Researcher: The target is the toxin HicA from Cyanobacteriota, possibly just one domain of it: MSNFPSVKAKDFIKVLEKLSFYLDRQKGSHAIYKDSHGKRVVVPIHSGKDLKQGTLMGMIQDIGIDKETFFELLGK

The starting binder is a 116-residue nanobody: QLQLVESGGGLVQAGGSMRLSCAASGTFPIVRMGWHRQAPGKQRELVAKIVAEIISYDDSVKGRFTISRDNTKNTVYLQMNSLKVEDTAVYYCAARVFGIPGVEYWGQGTQVTVSS

Which site are we discussing?

Modeller: It comprises the target's helical residues K18, L19, I63, T69, E72 and L73, strand residue K39, and loop residues H37, G64, I65 and D66. Numbering is sequential along each chain, with no antibody scheme. All structures and outcomes here are computed, so a prediction, not an assay, decides each verdict.

Researcher: How is binding affected by F98V with G102N, both in the binder's CDR3?

Modeller: It isn't much, in the prediction, so the start remains the running best. The start has no reliable placement on HicA. In the variant, V98 rests against target I63 and N102 grazes target D66, without a clear benefit.

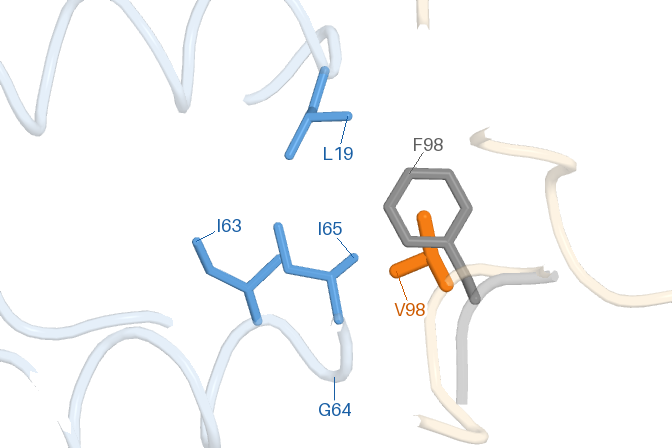
F98V is shown with the old side chain in gray, the new one in orange, and target L19, I63, G64 and I65 in blue. The close-ups each come from a single predicted structure, whose polar contacts are dashed; a bond that most other predictions lack is treated as absent in the text.

Researcher: Tell me if A52Q in CDR2 with R96N in CDR3 compromises binding.

Modeller: Yes, predicted binding suffers, and both are dropped. One enlarges a small side chain and the other removes a positive charge, but neither design docks convincingly, so contacts cannot explain the loss.

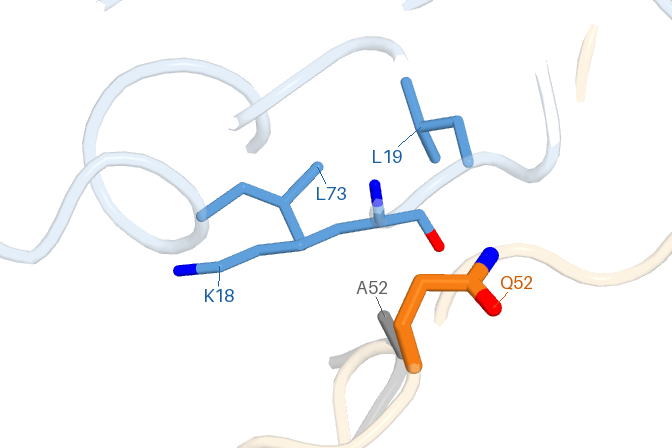
A52Q is shown with target K18, L19 and L73.

Researcher: Would E53D in CDR2 with G99D in CDR3 tighten or loosen the grip?

Modeller: Tighten it, the model predicts, making this the running best. A defined pose emerges, in which D99 forms a salt bridge with target K39 and a backbone-to-backbone hydrogen bond with target G64. D53 only brushes target K18. The new charge pair, impossible for glycine, plausibly anchors the loop, though this trial doesn't separate the mutations.

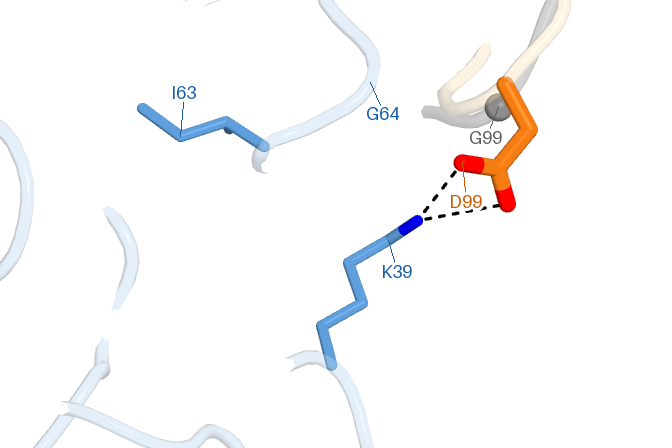
G99D is shown with target K39, I63 and G64.

Researcher: True or false: V31W in CDR1 with D99N would cost some binding.

Modeller: True, and the predicted loss is large. V31 sits against target I65 and T69, where tryptophan may be too bulky, and asparagine lacks the charge that pairs D99 with target K39. The variant has no dependable pose, and either mutation could be responsible.

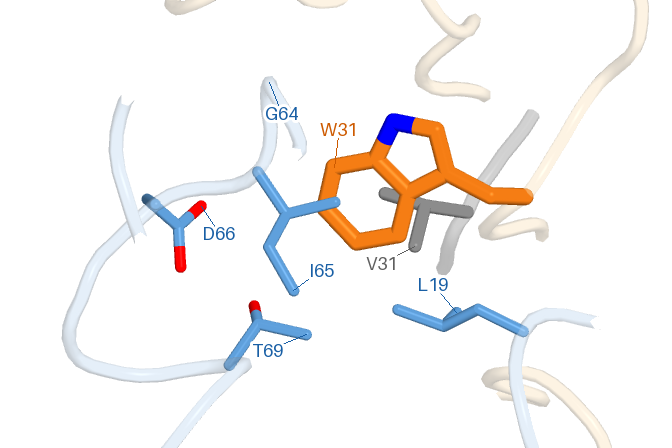
V31W is shown with target L19, I65, D66 and T69.

Researcher: What would you expect from F98W with D99Y?

Modeller: Expect weaker binding, likely. In the running best, F98 lies against target K39 and I65, beside the D99 salt bridge. Enlarging both residues may crowd that patch while removing the charge, and the binder's placement becomes uncertain.

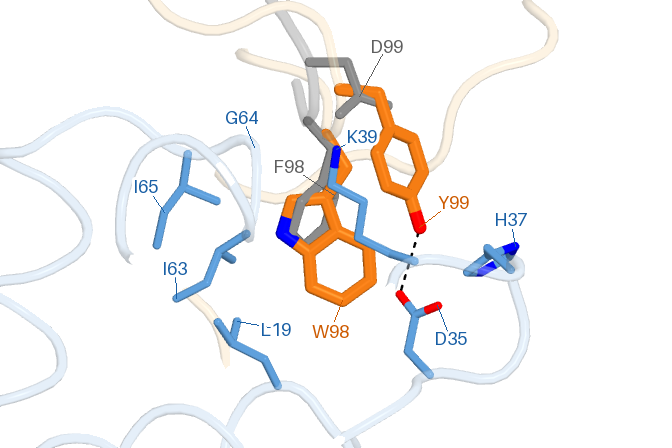
F98W and D99Y are shown with target residues including K39, G64 and I65.

Researcher: How does F98M alone affect binding?

Modeller: Hardly at all, as modelled, so F98 stays. Methionine trades the ring's packing against target K39 and I65 for light contact with those two and target L19, D35, I63 and G64. Binder D53 also settles against target K18. A flexible hydrophobic side chain appears to be an adequate substitute.

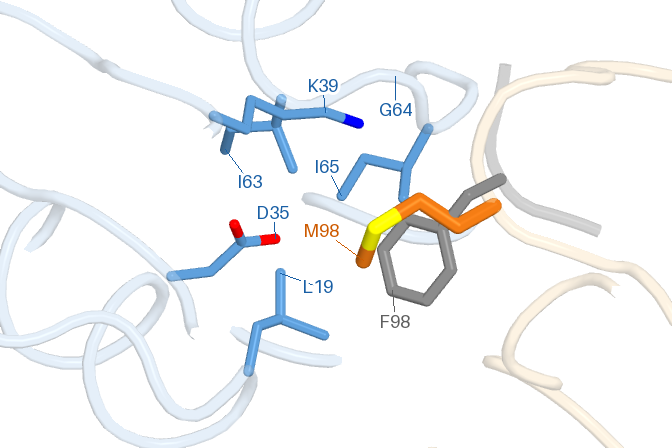
F98M is shown with target L19, D35, K39, I63, G64 and I65.

Researcher: Tell me whether I54R in CDR2 with F98Y compromises binding.

Modeller: Yes, binding is predicted to weaken. Arginine puts a charge where I54 meets the target's hydrophobic L73, and tyrosine adds a hydroxyl to the ring lying against target K39 and I65. Burying either polar group could be costly, but there is no trustworthy pose to confirm that.

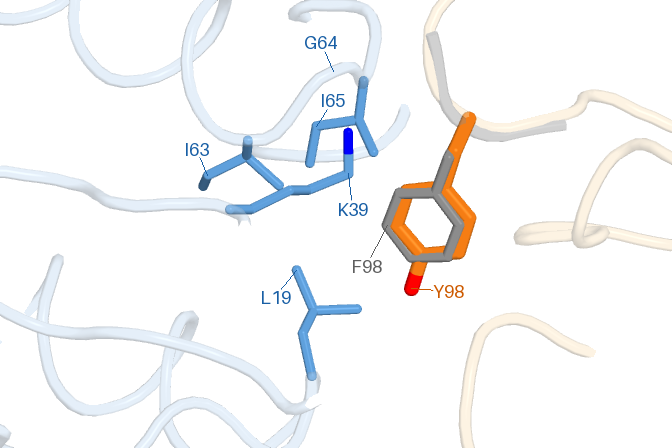
F98Y is shown with target L19, K39, I63 and I65.

Researcher: Would V31F with F98Q tighten or loosen the hold?

Modeller: Loosen it, by the prediction. Binder V31 and F98 both touch target I65, and with both replaced the pose is no longer clear. Phenylalanine may overfill the valine's space, while polar glutamine may cover that hydrophobic surface poorly.

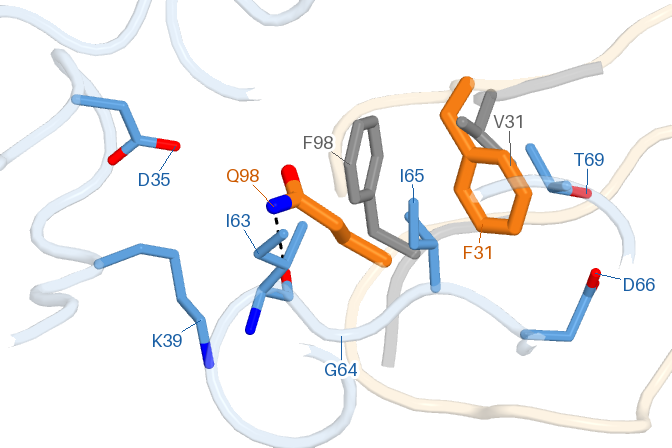
F98Q and V31F are shown with target residues including K39, I63, I65 and T69.

Researcher: True or false: P101I in CDR3 would cost the binder some binding.

Modeller: False; it gains predicted binding and becomes the running best. Proline contacts target D66, while isoleucine keeps that contact and also reaches target I65. The added hydrophobic packing probably helps, and releasing proline's backbone constraint might too.

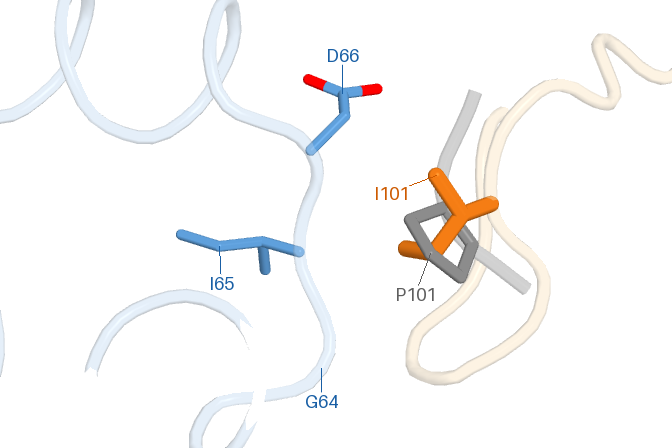
P101I is shown with target G64, I65 and D66.

Researcher: What would you expect if P29V were applied in CDR1?

Modeller: Expect roughly unchanged binding. P29 has no consistent partner, whereas valine leans on target H37. That extra contact brings no clear advantage here, so the running best keeps its proline.

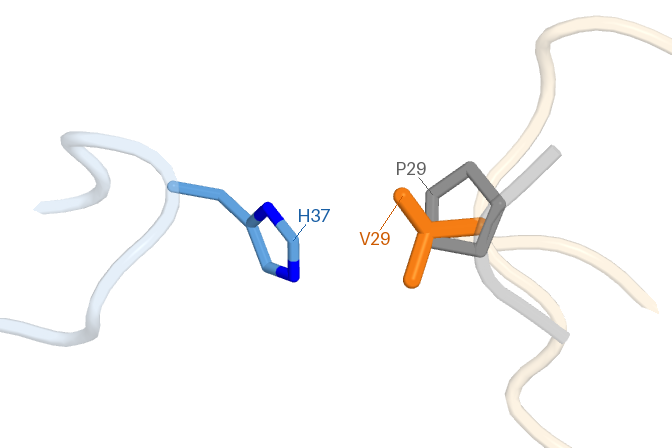
P29V is shown with target H37.

Researcher: How is binding affected by R32N in CDR1 with K49N in CDR2?

Modeller: Very negatively, in the prediction. Binder R32 and K49 both form salt bridges with target E72, and K49 also presses against it. With two shorter, neutral asparagines, the binder finds no settled position. The target's glutamate seems to need a positive partner, though the trial cannot say which matters more.

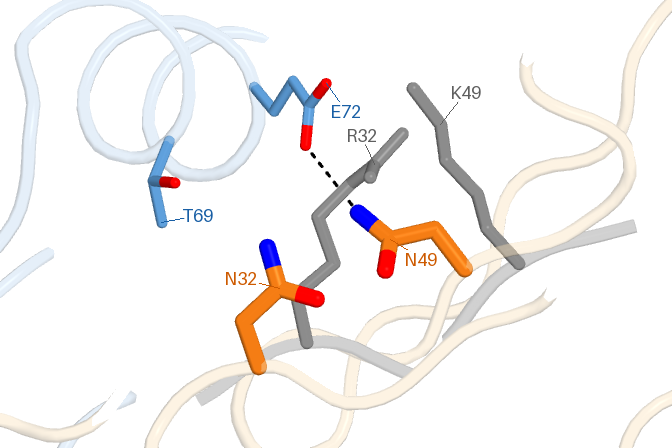
R32N and K49N are shown with target T69 and E72.

Researcher: Tell me if I54F with D99A compromises binding.

Modeller: Yes, modelled binding drops. A99 keeps the backbone hydrogen bond to target G64 but loses the salt bridge to target K39. I54 skims target K18, E72 and L73 in the running best, whereas F54 sits against E72, and binder R32 loses its bridge to that glutamate. Elsewhere, binder P29 meets target H37, and binder K49 and D53 gain salt bridges to target E68 and K18, respectively. Those gains apparently don't offset the losses.

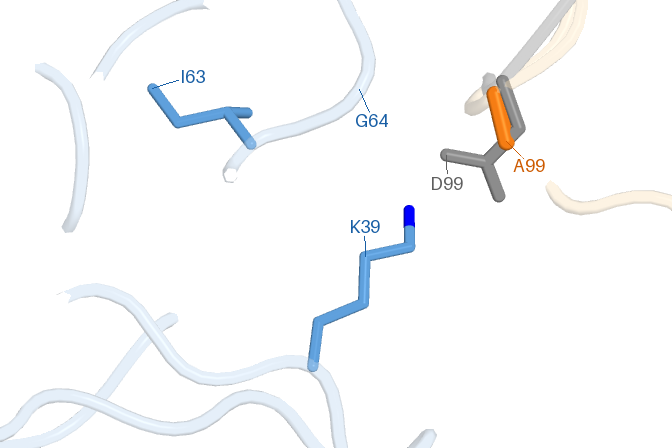
D99A is shown with target K39, I63 and G64.

Researcher: Would V97P with D99E, both in CDR3, tighten or loosen the grip?

Modeller: Loosen it greatly, the model predicts, leaving no reliable pose. V97 only grazes target G64, but proline could distort the loop that hydrogen-bonds to it. Glutamate keeps the charge of D99, yet may be too long to pair well with target K39. Either change could explain the loss.

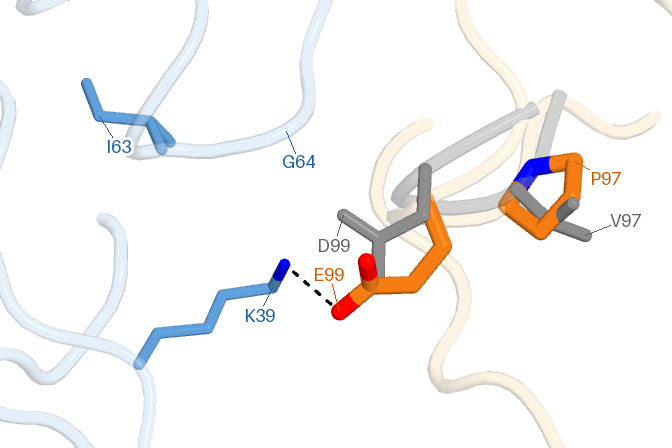
D99E and V97P are shown with target K39, I63 and G64.

Researcher: True or false: P29V together with V51L in CDR2 would cost some binding.

Modeller: False; predicted binding improves, and both join the running best. V51 contacts target L73, while the longer leucine spans target T69, E72 and L73. V29 again meets target H37. Binder D53 gains a salt bridge with target K18, and binder I54 and F98 now nestle against target E72 and I63, respectively. Since P29V alone changes little, the gain probably comes from V51L, by itself or in concert with the valine.

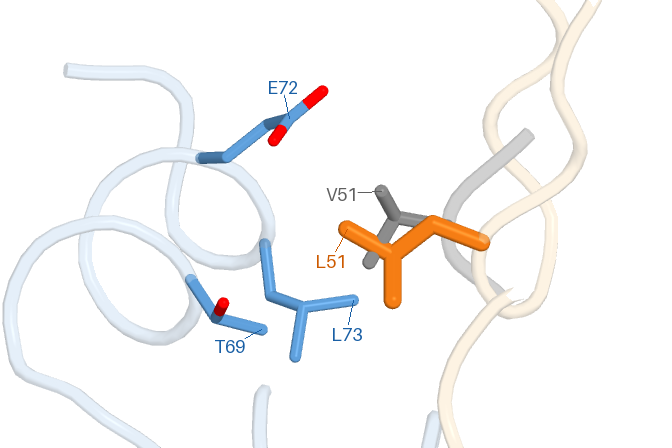
V51L is shown with target T69, E72 and L73.

Researcher: What would you expect from V31L in CDR1 with I100L in CDR3?

Modeller: Expect stronger binding, probably; both are carried forward. At this stage V31 contacts only target I65, and leucine reaches target T69 as well. Residue 100 has no lasting target contact before or after, and binder R96 loses a salt bridge with target D66. A better fit at 31 is a plausible reason, but an indirect effect of L100 cannot be excluded.

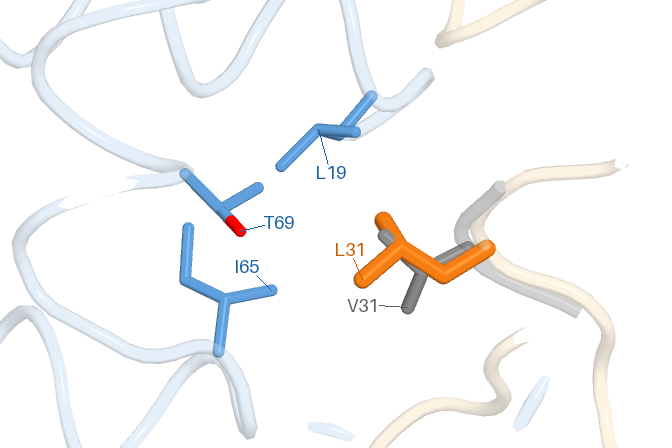
V31L is shown with target L19, I65 and T69.

Researcher: How is binding affected by L51H?

Modeller: Negatively, and by a large predicted margin, so leucine stays. L51 lies across target T69, E72 and L73, and with histidine the binder no longer docks convincingly. A rigid, polar ring presumably suits this helical surface much less well than an aliphatic side chain.

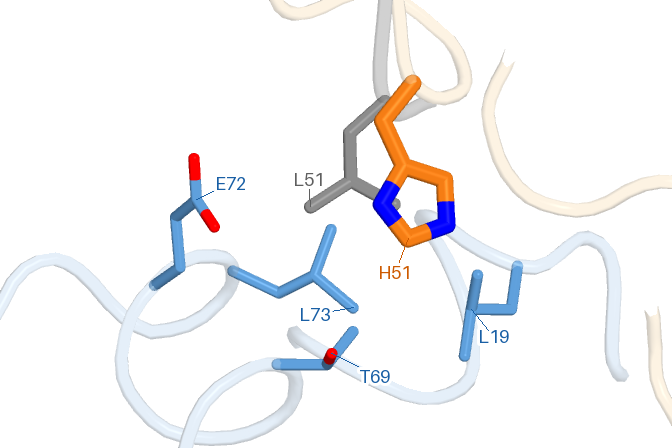
L51H is shown with target L19, T69, E72 and L73, with the variant laid onto the earlier design's pose.

Researcher: Tell me if D53Y with F98D compromises binding.

Modeller: Yes, severely in the prediction, and neither is kept. Tyrosine gives up the charge that pairs D53 with target K18. Aspartate puts a short, charged group where F98 fits among target L19, K39, I63 and I65, a mostly hydrophobic patch. Both are plausible costs, and no clear pose remains.

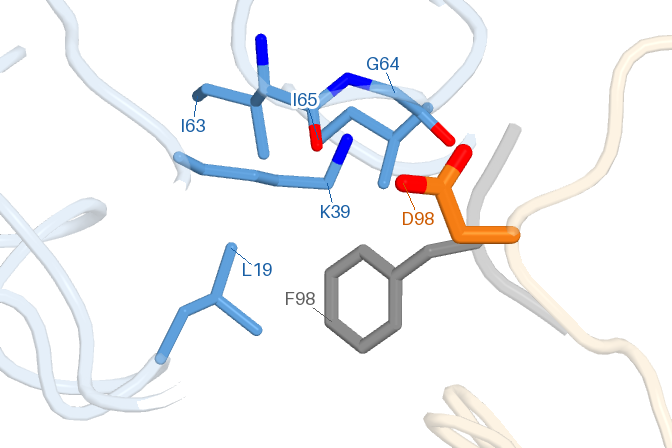
F98D is shown with target L19, K39, I63 and I65, with the variant laid onto the earlier design's pose.

Researcher: Which design is best overall?

Modeller: The one carrying P29V, V31L, V51L, E53D, G99D, I100L and P101I. Its interface is confidently modelled, and its predicted binding is far better than the start's. Its sequence is: QLQLVESGGGLVQAGGSMRLSCAASGTFVILRMGWHRQAPGKQRELVAKILADIISYDDSVKGRFTISRDNTKNTVYLQMNSLKVEDTAVYYCAARVFDLIGVEYWGQGTQVTVSS

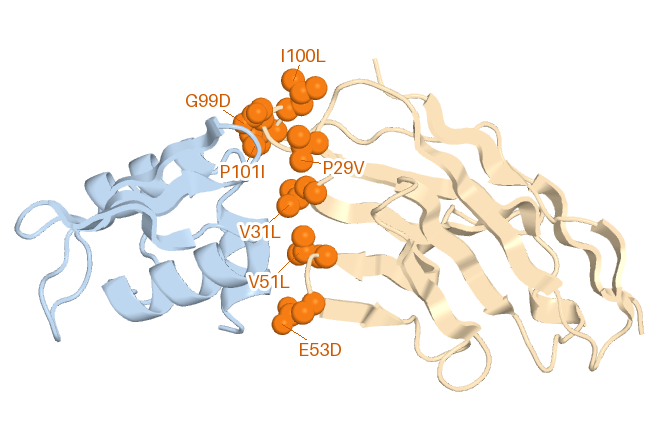
The final complex is shown with the target in pale blue, the binder in pale orange, and side chains that differ from the start as orange spheres.

Researcher: What does this target want from a binder?

Modeller: The predictions favor hydrophobic packing flanked by matched charges. On the binder, that means leucine at 31 against target I65 and T69, leucine at 51 and isoleucine at 54 against target E72 and L73, and isoleucine at 101 against target I65 and D66. Phenylalanine at 98 covers target L19, K39, I63 and I65, with methionine tolerated in an earlier design. Binder V29 and A52 add contacts with target H37 and K18, respectively.

For charges, the predictions favor aspartate at 99 facing target K39, with its backbone bonded to target G64, aspartate at 53 facing target K18, and lysine at 49 facing target E72.

They argue against histidine at 51, and against neutralizing binder R32 and K49 together. Aromatics at 31, polar or larger residues at 98, and every tried replacement of I54 or D99 also appear only in designs predicted to bind less well. Those mutations always come in pairs, so each individual warning is less certain.